Mutating a minibinder against alkylmercury lyase

The target is alkylmercury lyase from a Chloroflexota bacterium.

Target sequence: MNAELVNEVRLHVLRTAMEALPVPSAPESAAVLGVSEEQAIEAYRQLADGHVYVLEPGDNIRLRMVNPFSAVPTAFEVEAGGKSYYGNCVWDAVGIISLLGGSGHVKTICPDCGETMLLVVSQHQLVRKEGVVHFSVPAAHWWDDIIYT

Starting binder sequence: QPSPLELFINFMLIVWRAIAERMLLDRPFTFEEYAELFRRGAREFLEEAGSDVELEVYFDEDSDSIGIRIRRRR

Backbone model:
Amino acid sequence: MNAELVNEVRLHVLRTAMEALPVPSAPESAAVLGVSEEQAIEAYRQLADGHVYVLEPGDNIRLRMVNPFSAVPTAFEVEAGGKSYYGNCVWDAVGIISLLGGSGHVKTICPDCGETMLLVVSQHQLVRKEGVVHFSVPAAHWWDDIIYT
Amino acid sequence: QPSPLELFINFMLIVWRAIAERMLLDRPFTFEEYAELFRRGAREFLEEAGSDVELEVYFDEDSDSIGIRIRRRR
């Protein structure tokens, strides 16, 4: 599969997620892009190998995560541009706001203690913070020793 | 003065702005490209954060991980 086609798939899926639309399956992406389903499935596989995607367990066509978006509801709720999104952690949630123009807010609820955190971002700057959050998740890309005790 | 969490969020925002500007125009980043964006973001962050703030960025290529530690010198 050539890199140009893989990148076309990546951009289509990313733009779809940014519109707060359902994350497309590989067949759905194939239909939009005018490529075979086998080509879209292989692009999804390559993007998952590159840690851009996480596929649903046991599945080669449906996505759980399109960095920085979660394809399913999570504790990290993001509002930006009048639409709602989910991230997998605070790093992803900040990334969603950044991709959508740098203004929005993150609301999260600690799954262990029920405490909430609100972060308000405007023009790529933190303008309001309320509450605390404890990260209890091994997001492999984040170093819990800075945030978690 | 910003709290440690606020400092961390400010660093995330600096790095993510740079990432976001490229994600819609470029191919996926390699680990080395991510590392370079973090190094540049660290420089920009420290220019804004004040002379009493220390930032360390750790890179572990084996696990494709980047670690961040922020503290204020006493």

Every structure and binding outcome here is a computed prediction, not a measurement.

Problem. In the starting binder, our current lead, L5 in the first helix rests against target K129. Would L5Q make a stronger or a weaker candidate?

Solution. Neither; predicted binding is about equivalent, so the lead stands. The binder shifts, and Q5 touches target K129, V133 and F135, hydrogen bonding to K129 and the V133 backbone. The cost of shedding water from a polar group may offset those bonds.

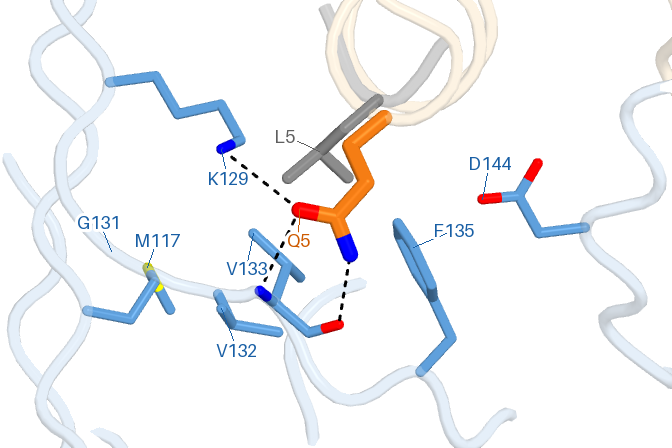
L5Q near target K129, V133 and F135, with the old side chain gray, the new one orange and target residues blue. In every panel, a dashed line is a polar contact in that particular model; the text counts only contacts that most of the models share.

Problem. Further along that helix, binder R17 leans on target H124. Is R17K a help, a hindrance, or neither?

Solution. Neither, by prediction, and R17 stays. Lysine still meets H124, suggesting that arginine's particular head group is dispensable.

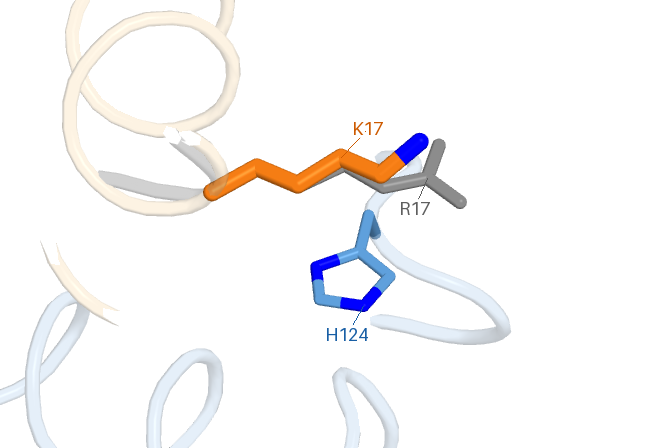
R17K beside target H124.

Problem. R17E reverses the charge on the binder side chain facing target H124. Is binding enhanced?

Solution. No, predicted binding is essentially unaltered, and the lead remains. Glutamate also lies against H124, so the sign of the charge seems unimportant.

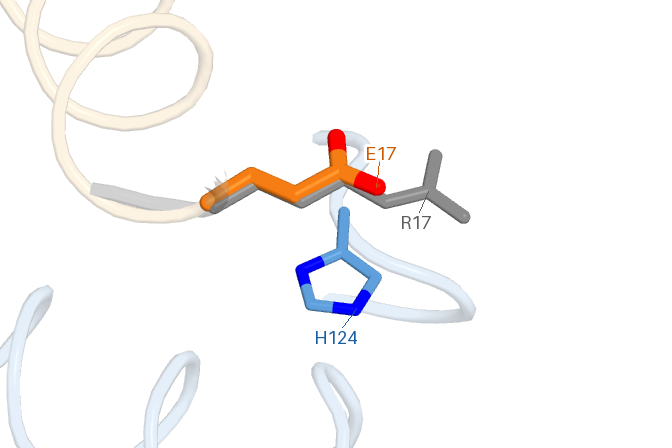
R17E beside target H124.

Problem. R17L puts a hydrophobic side chain at that same contact with target H124. Is this design worth pursuing?

Solution. No, it is predicted to bind worse. Leucine keeps the H124 contact, though binder P28 loses target R10. Since arginine, lysine and glutamate all serve, this position probably lies partly in water and suits a long, polar residue.

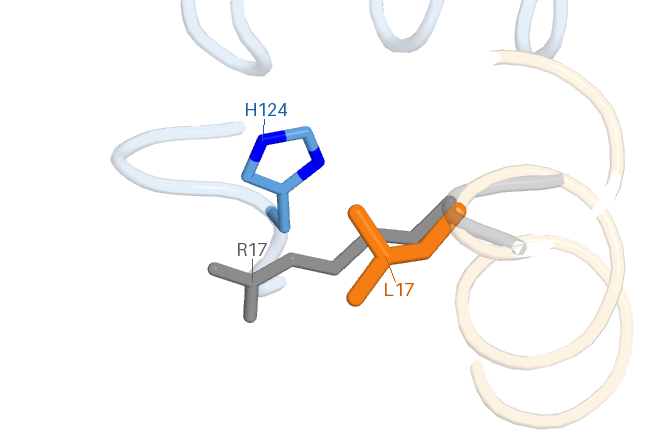
R17L beside target H124.

Problem. Binder I9 sits against target L119 and L126. Binder M23 touches target L14 and L99, and its backbone hydrogen bonds to R10. Does a design with I9K and M23E bind more tightly or more loosely than the current lead?

Solution. Far more loosely, the prediction says, and both are dropped. No reliable bound arrangement emerges. Placing charges against leucines is a plausible cause, but the two mutations' effects cannot be separated.

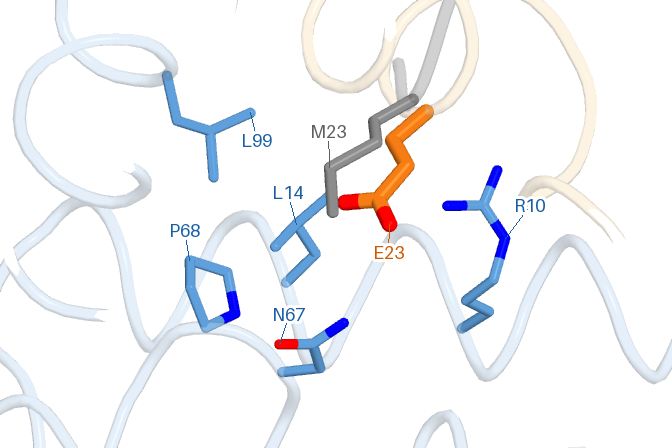
M23E with target R10, L14 and L99.

Problem. Binder W16 nestles among target P68, W91, V94 and G95, hydrogen bonding to the W91 backbone. S65, in the binder's second strand, has no lasting target contact. Would W16Y with S65N compromise the hold?

Solution. Yes, the predicted hold weakens, so neither is kept. Y16 retains only G95, while N65 grazes target Y148. The smaller ring's lost packing and hydrogen bond offer a likely explanation, although S65N may contribute.

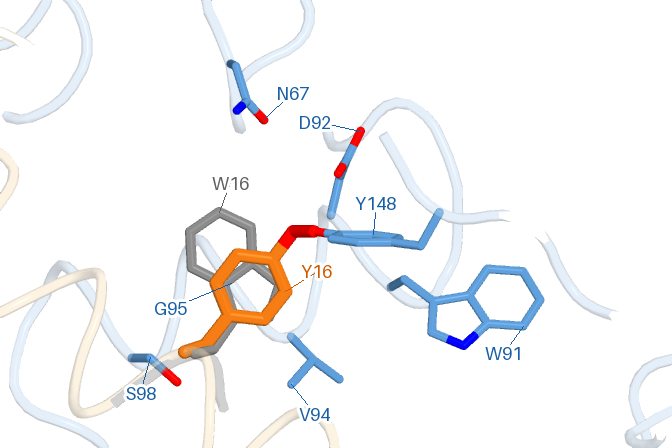
W16Y with target W91, V94 and G95.

Problem. Binder A20 fits against target S98 and L99, while I66, in the second strand, has no persistent target partner. Would A20L with I66V make a stronger or a weaker candidate?

Solution. Far weaker, as modelled, and the lead stands. L20 meets the same two residues, V66 skims target Y148, and the binder shifts, losing its L24 contact with target L14. Leucine may crowd a space suited to alanine, but I66V could share responsibility.

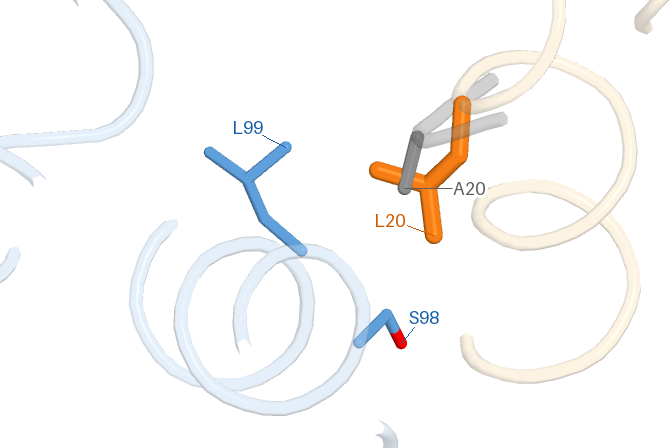
A20L against target S98 and L99.

Problem. Binder M12 lies against target V90, W91 and V94. What is your verdict on M12W: help, hindrance, or neither?

Solution. A predicted hindrance, so M12 stays. Tryptophan keeps V90 and W91 and reaches target W142, but loses V94. A flexible methionine probably follows this hydrophobic surface better than a broad, rigid ring.

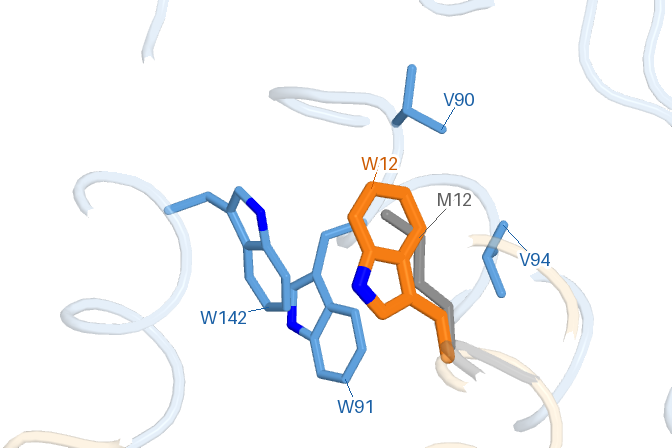
M12W among target V90, W91, V94 and W142.

Problem. In the loop after the binder's first helix, the D26 backbone hydrogen bonds to target R10, and R27 brushes target N7 and R10. Is binding enhanced by D26S with R27E?

Solution. No, it is computed to be about the same, and neither is retained. The S26 backbone bonds to N7, and the E27 backbone to N7 and R10. Binder P28 loses R10, so the loop may simply trade comparable contacts.

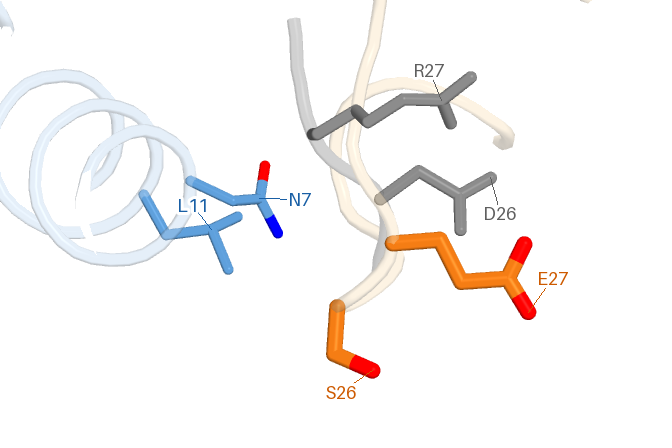
D26S and R27E near target N7 and L11, with the old binder laid onto the new pose.

Problem. Binder G67, in the second strand, only grazes target W143 and I146. Is G67S worth pursuing?

Solution. Not for binding, which is predicted to change little, so G67 stays. Serine finds no consistent target partner, and glycine apparently had little contact to lose.

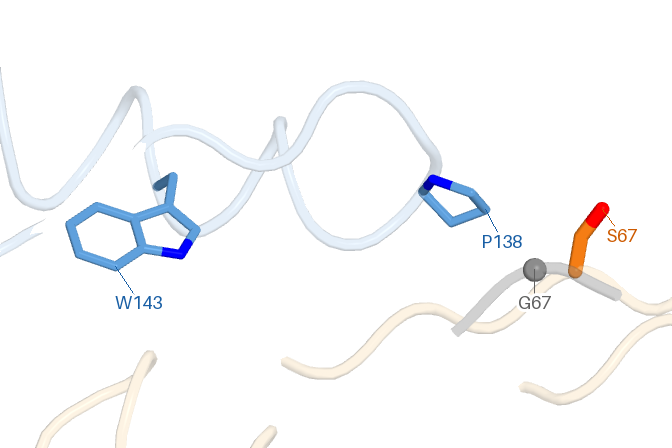
G67S near target P138 and W143.

Problem. Binder L13 is surrounded by target V94, V121, H124, Q125 and L126. Does the L13S design bind more tightly or more loosely than the current lead?

Solution. More loosely, by prediction, and L13 stays. Serine reaches only H124. Small and polar, it probably leaves a largely hydrophobic hollow unfilled.

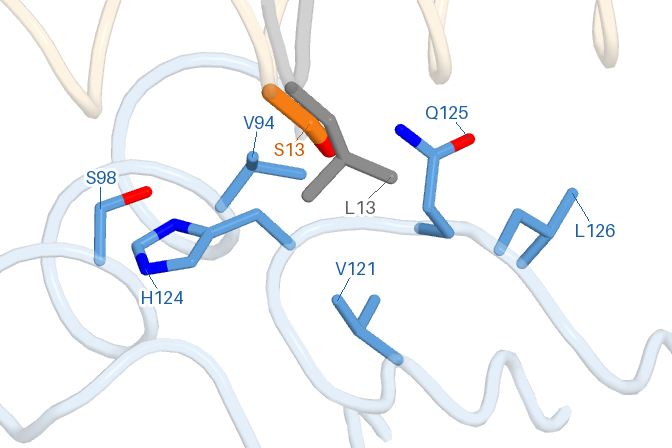
L13S among target V94, V121, H124 and L126.

Problem. Binder I66 has no stable contact with the target in the current lead. Would I66F compromise the hold?

Solution. Yes, the modelled hold loosens, and the mutation is dropped. F66 has no stable partner either, and the contacts do not readily explain the result. The ring might disturb the binder's own packing.

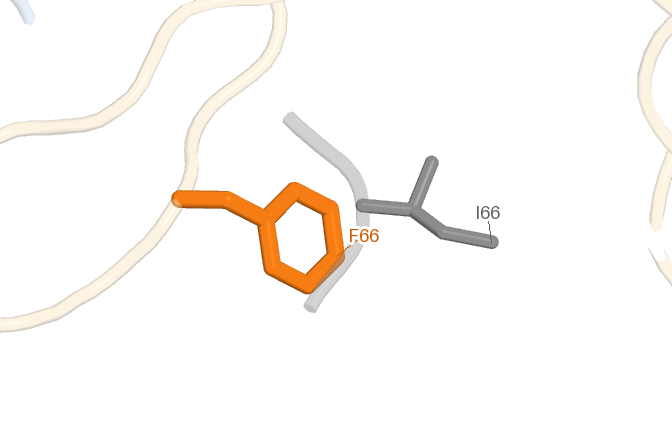
I66F, with the old binder laid onto the new pose and no target residue close enough to draw.

Problem. Binder F8, in the first helix, makes no sustained target contact, and loop residue R27 lightly touches target N7 and R10. Would F8M with R27Y make a stronger or a weaker candidate?

Solution. Stronger, as predicted, and this design becomes the current lead. M8 meets target W143. Y27 lies against target R10 and V52, hydrogen bonds to N67, and bonds to R10 through its backbone. Nearby, the binder's L25 backbone gains a bond to target N7. Methionine's flexibility and tyrosine's combination of ring and hydroxyl could both help; neither mutation earns the credit alone.

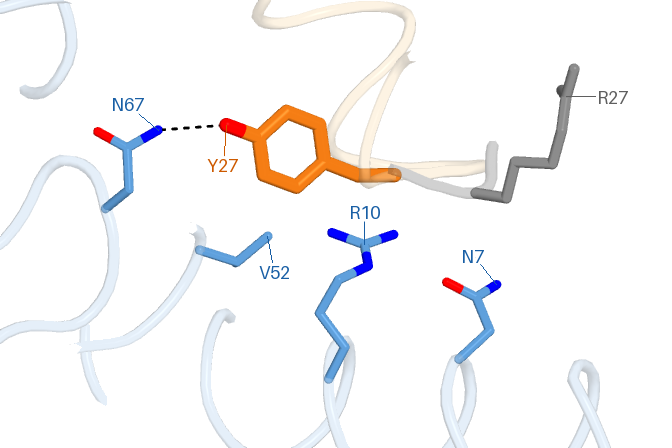
R27Y with target N7, R10, V52 and N67.

Problem. In the current lead's second strand, D64 just brushes target Y148. Is D64E a help, a hindrance, or neither?

Solution. Neither, really, in the prediction, so D64 stays. The longer glutamate reaches target W142, but that contact apparently adds little.

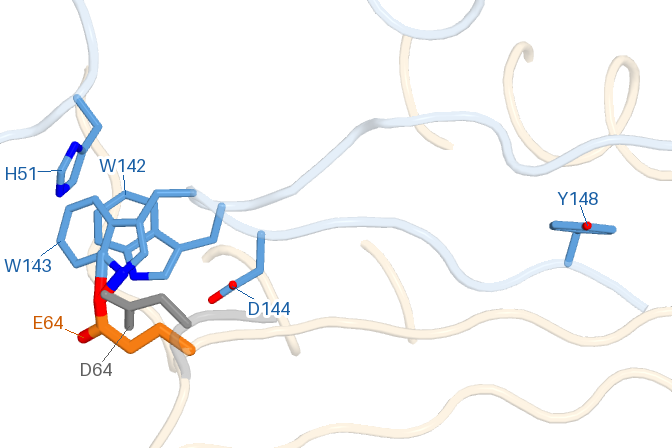
D64E near target W142 and Y148.

Problem. On the same binder strand, I68 has only glancing contact with target D144 and I147. Is binding enhanced by I68L?

Solution. No, predicted binding is diminished, and I68 stays. Leucine skims target W143 and D144, a change too faint to explain the outcome. Isoleucine, branched close to the backbone, generally favors strands and may support this one better.

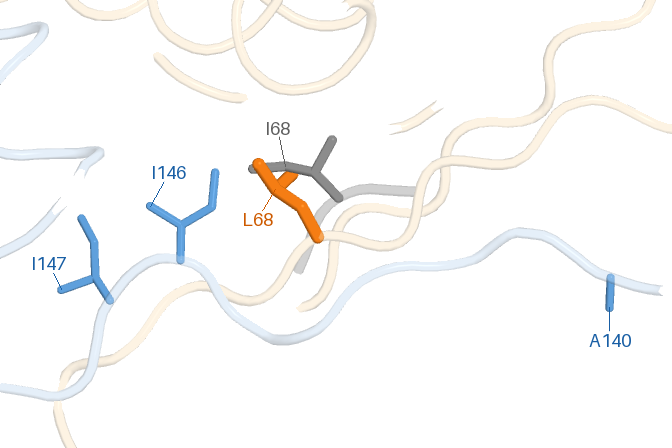
I68L near target A140, I146 and I147.

Problem. In the current lead, binder L5 touches target K129 and W143. Is L5F worth pursuing?

Solution. Yes, it is predicted to bind better and becomes the current lead. F5 keeps both partners and adds target M117, L119 and V133. Its ring probably fills a hydrophobic recess more fully than leucine. Glutamine also extended the contacts here without a predicted gain, suggesting that nonpolar bulk is what counts.

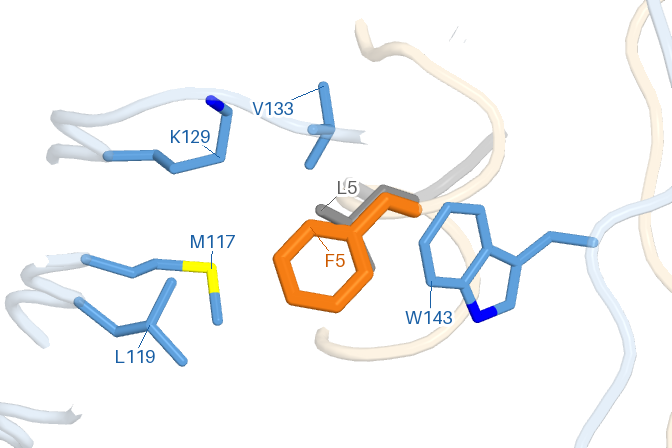
L5F among target M117, L119, K129, V133 and W143.

Problem. Binder Y27 rests on target R10 and V52 and hydrogen bonds to R10 and N67. Does the Y27N design bind more tightly or more loosely than the current lead?

Solution. More loosely, as computed, so Y27 stays. Asparagine still touches R10 but loses V52 and both hydrogen bonds. It is probably too short to span the site, which supports a real role for tyrosine in the modelled interface.

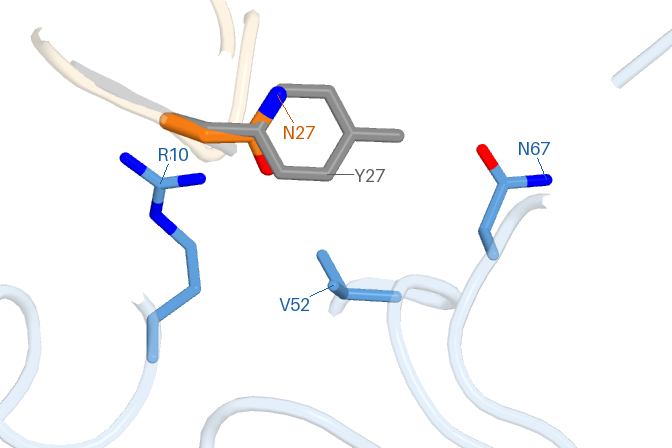
Y27N with target R10, V52 and N67.

The best design overall carries L5F, F8M and R27Y, and is predicted to bind far better than the starting binder.

Final binder sequence: QPSPFELMINFMLIVWRAIAERMLLDYPFTFEEYAELFRRGAREFLEEAGSDVELEVYFDEDSDSIGIRIRRRR

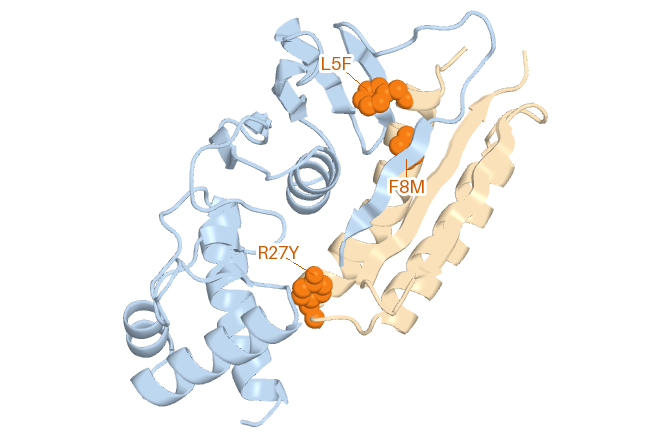
The final complex, with the target pale blue, the binder pale orange and the side chains that differ from the start as orange spheres.

For this target, the predictions favor a binder helix with a well-fitted hydrophobic face. They favor an aromatic ring at binder position 5, against target M117, L119, V133 and W143; flexible methionine at 12, beside target V90 and W91; and leucine at 13, between target V94, V121 and L126. Evidence from paired mutations is less certain, but supports keeping binder M8 against target W143, tryptophan at 16 against target W91, a small residue at 20, and nonpolar residues at 9 and 23.

Beyond that face, the predictions favor tyrosine at binder position 27, bridging target R10, V52 and N67, and a long, polar residue of either charge at 17. They also favor keeping binder I66 and I68, whose backbones pair with target I147 and D145 in the final model. The changes they discourage are charges against the target's leucine patches, extra bulk at binder positions 12, 20 or 66, smaller side chains at 13, 16 or 27, and leucine at 17 or 68.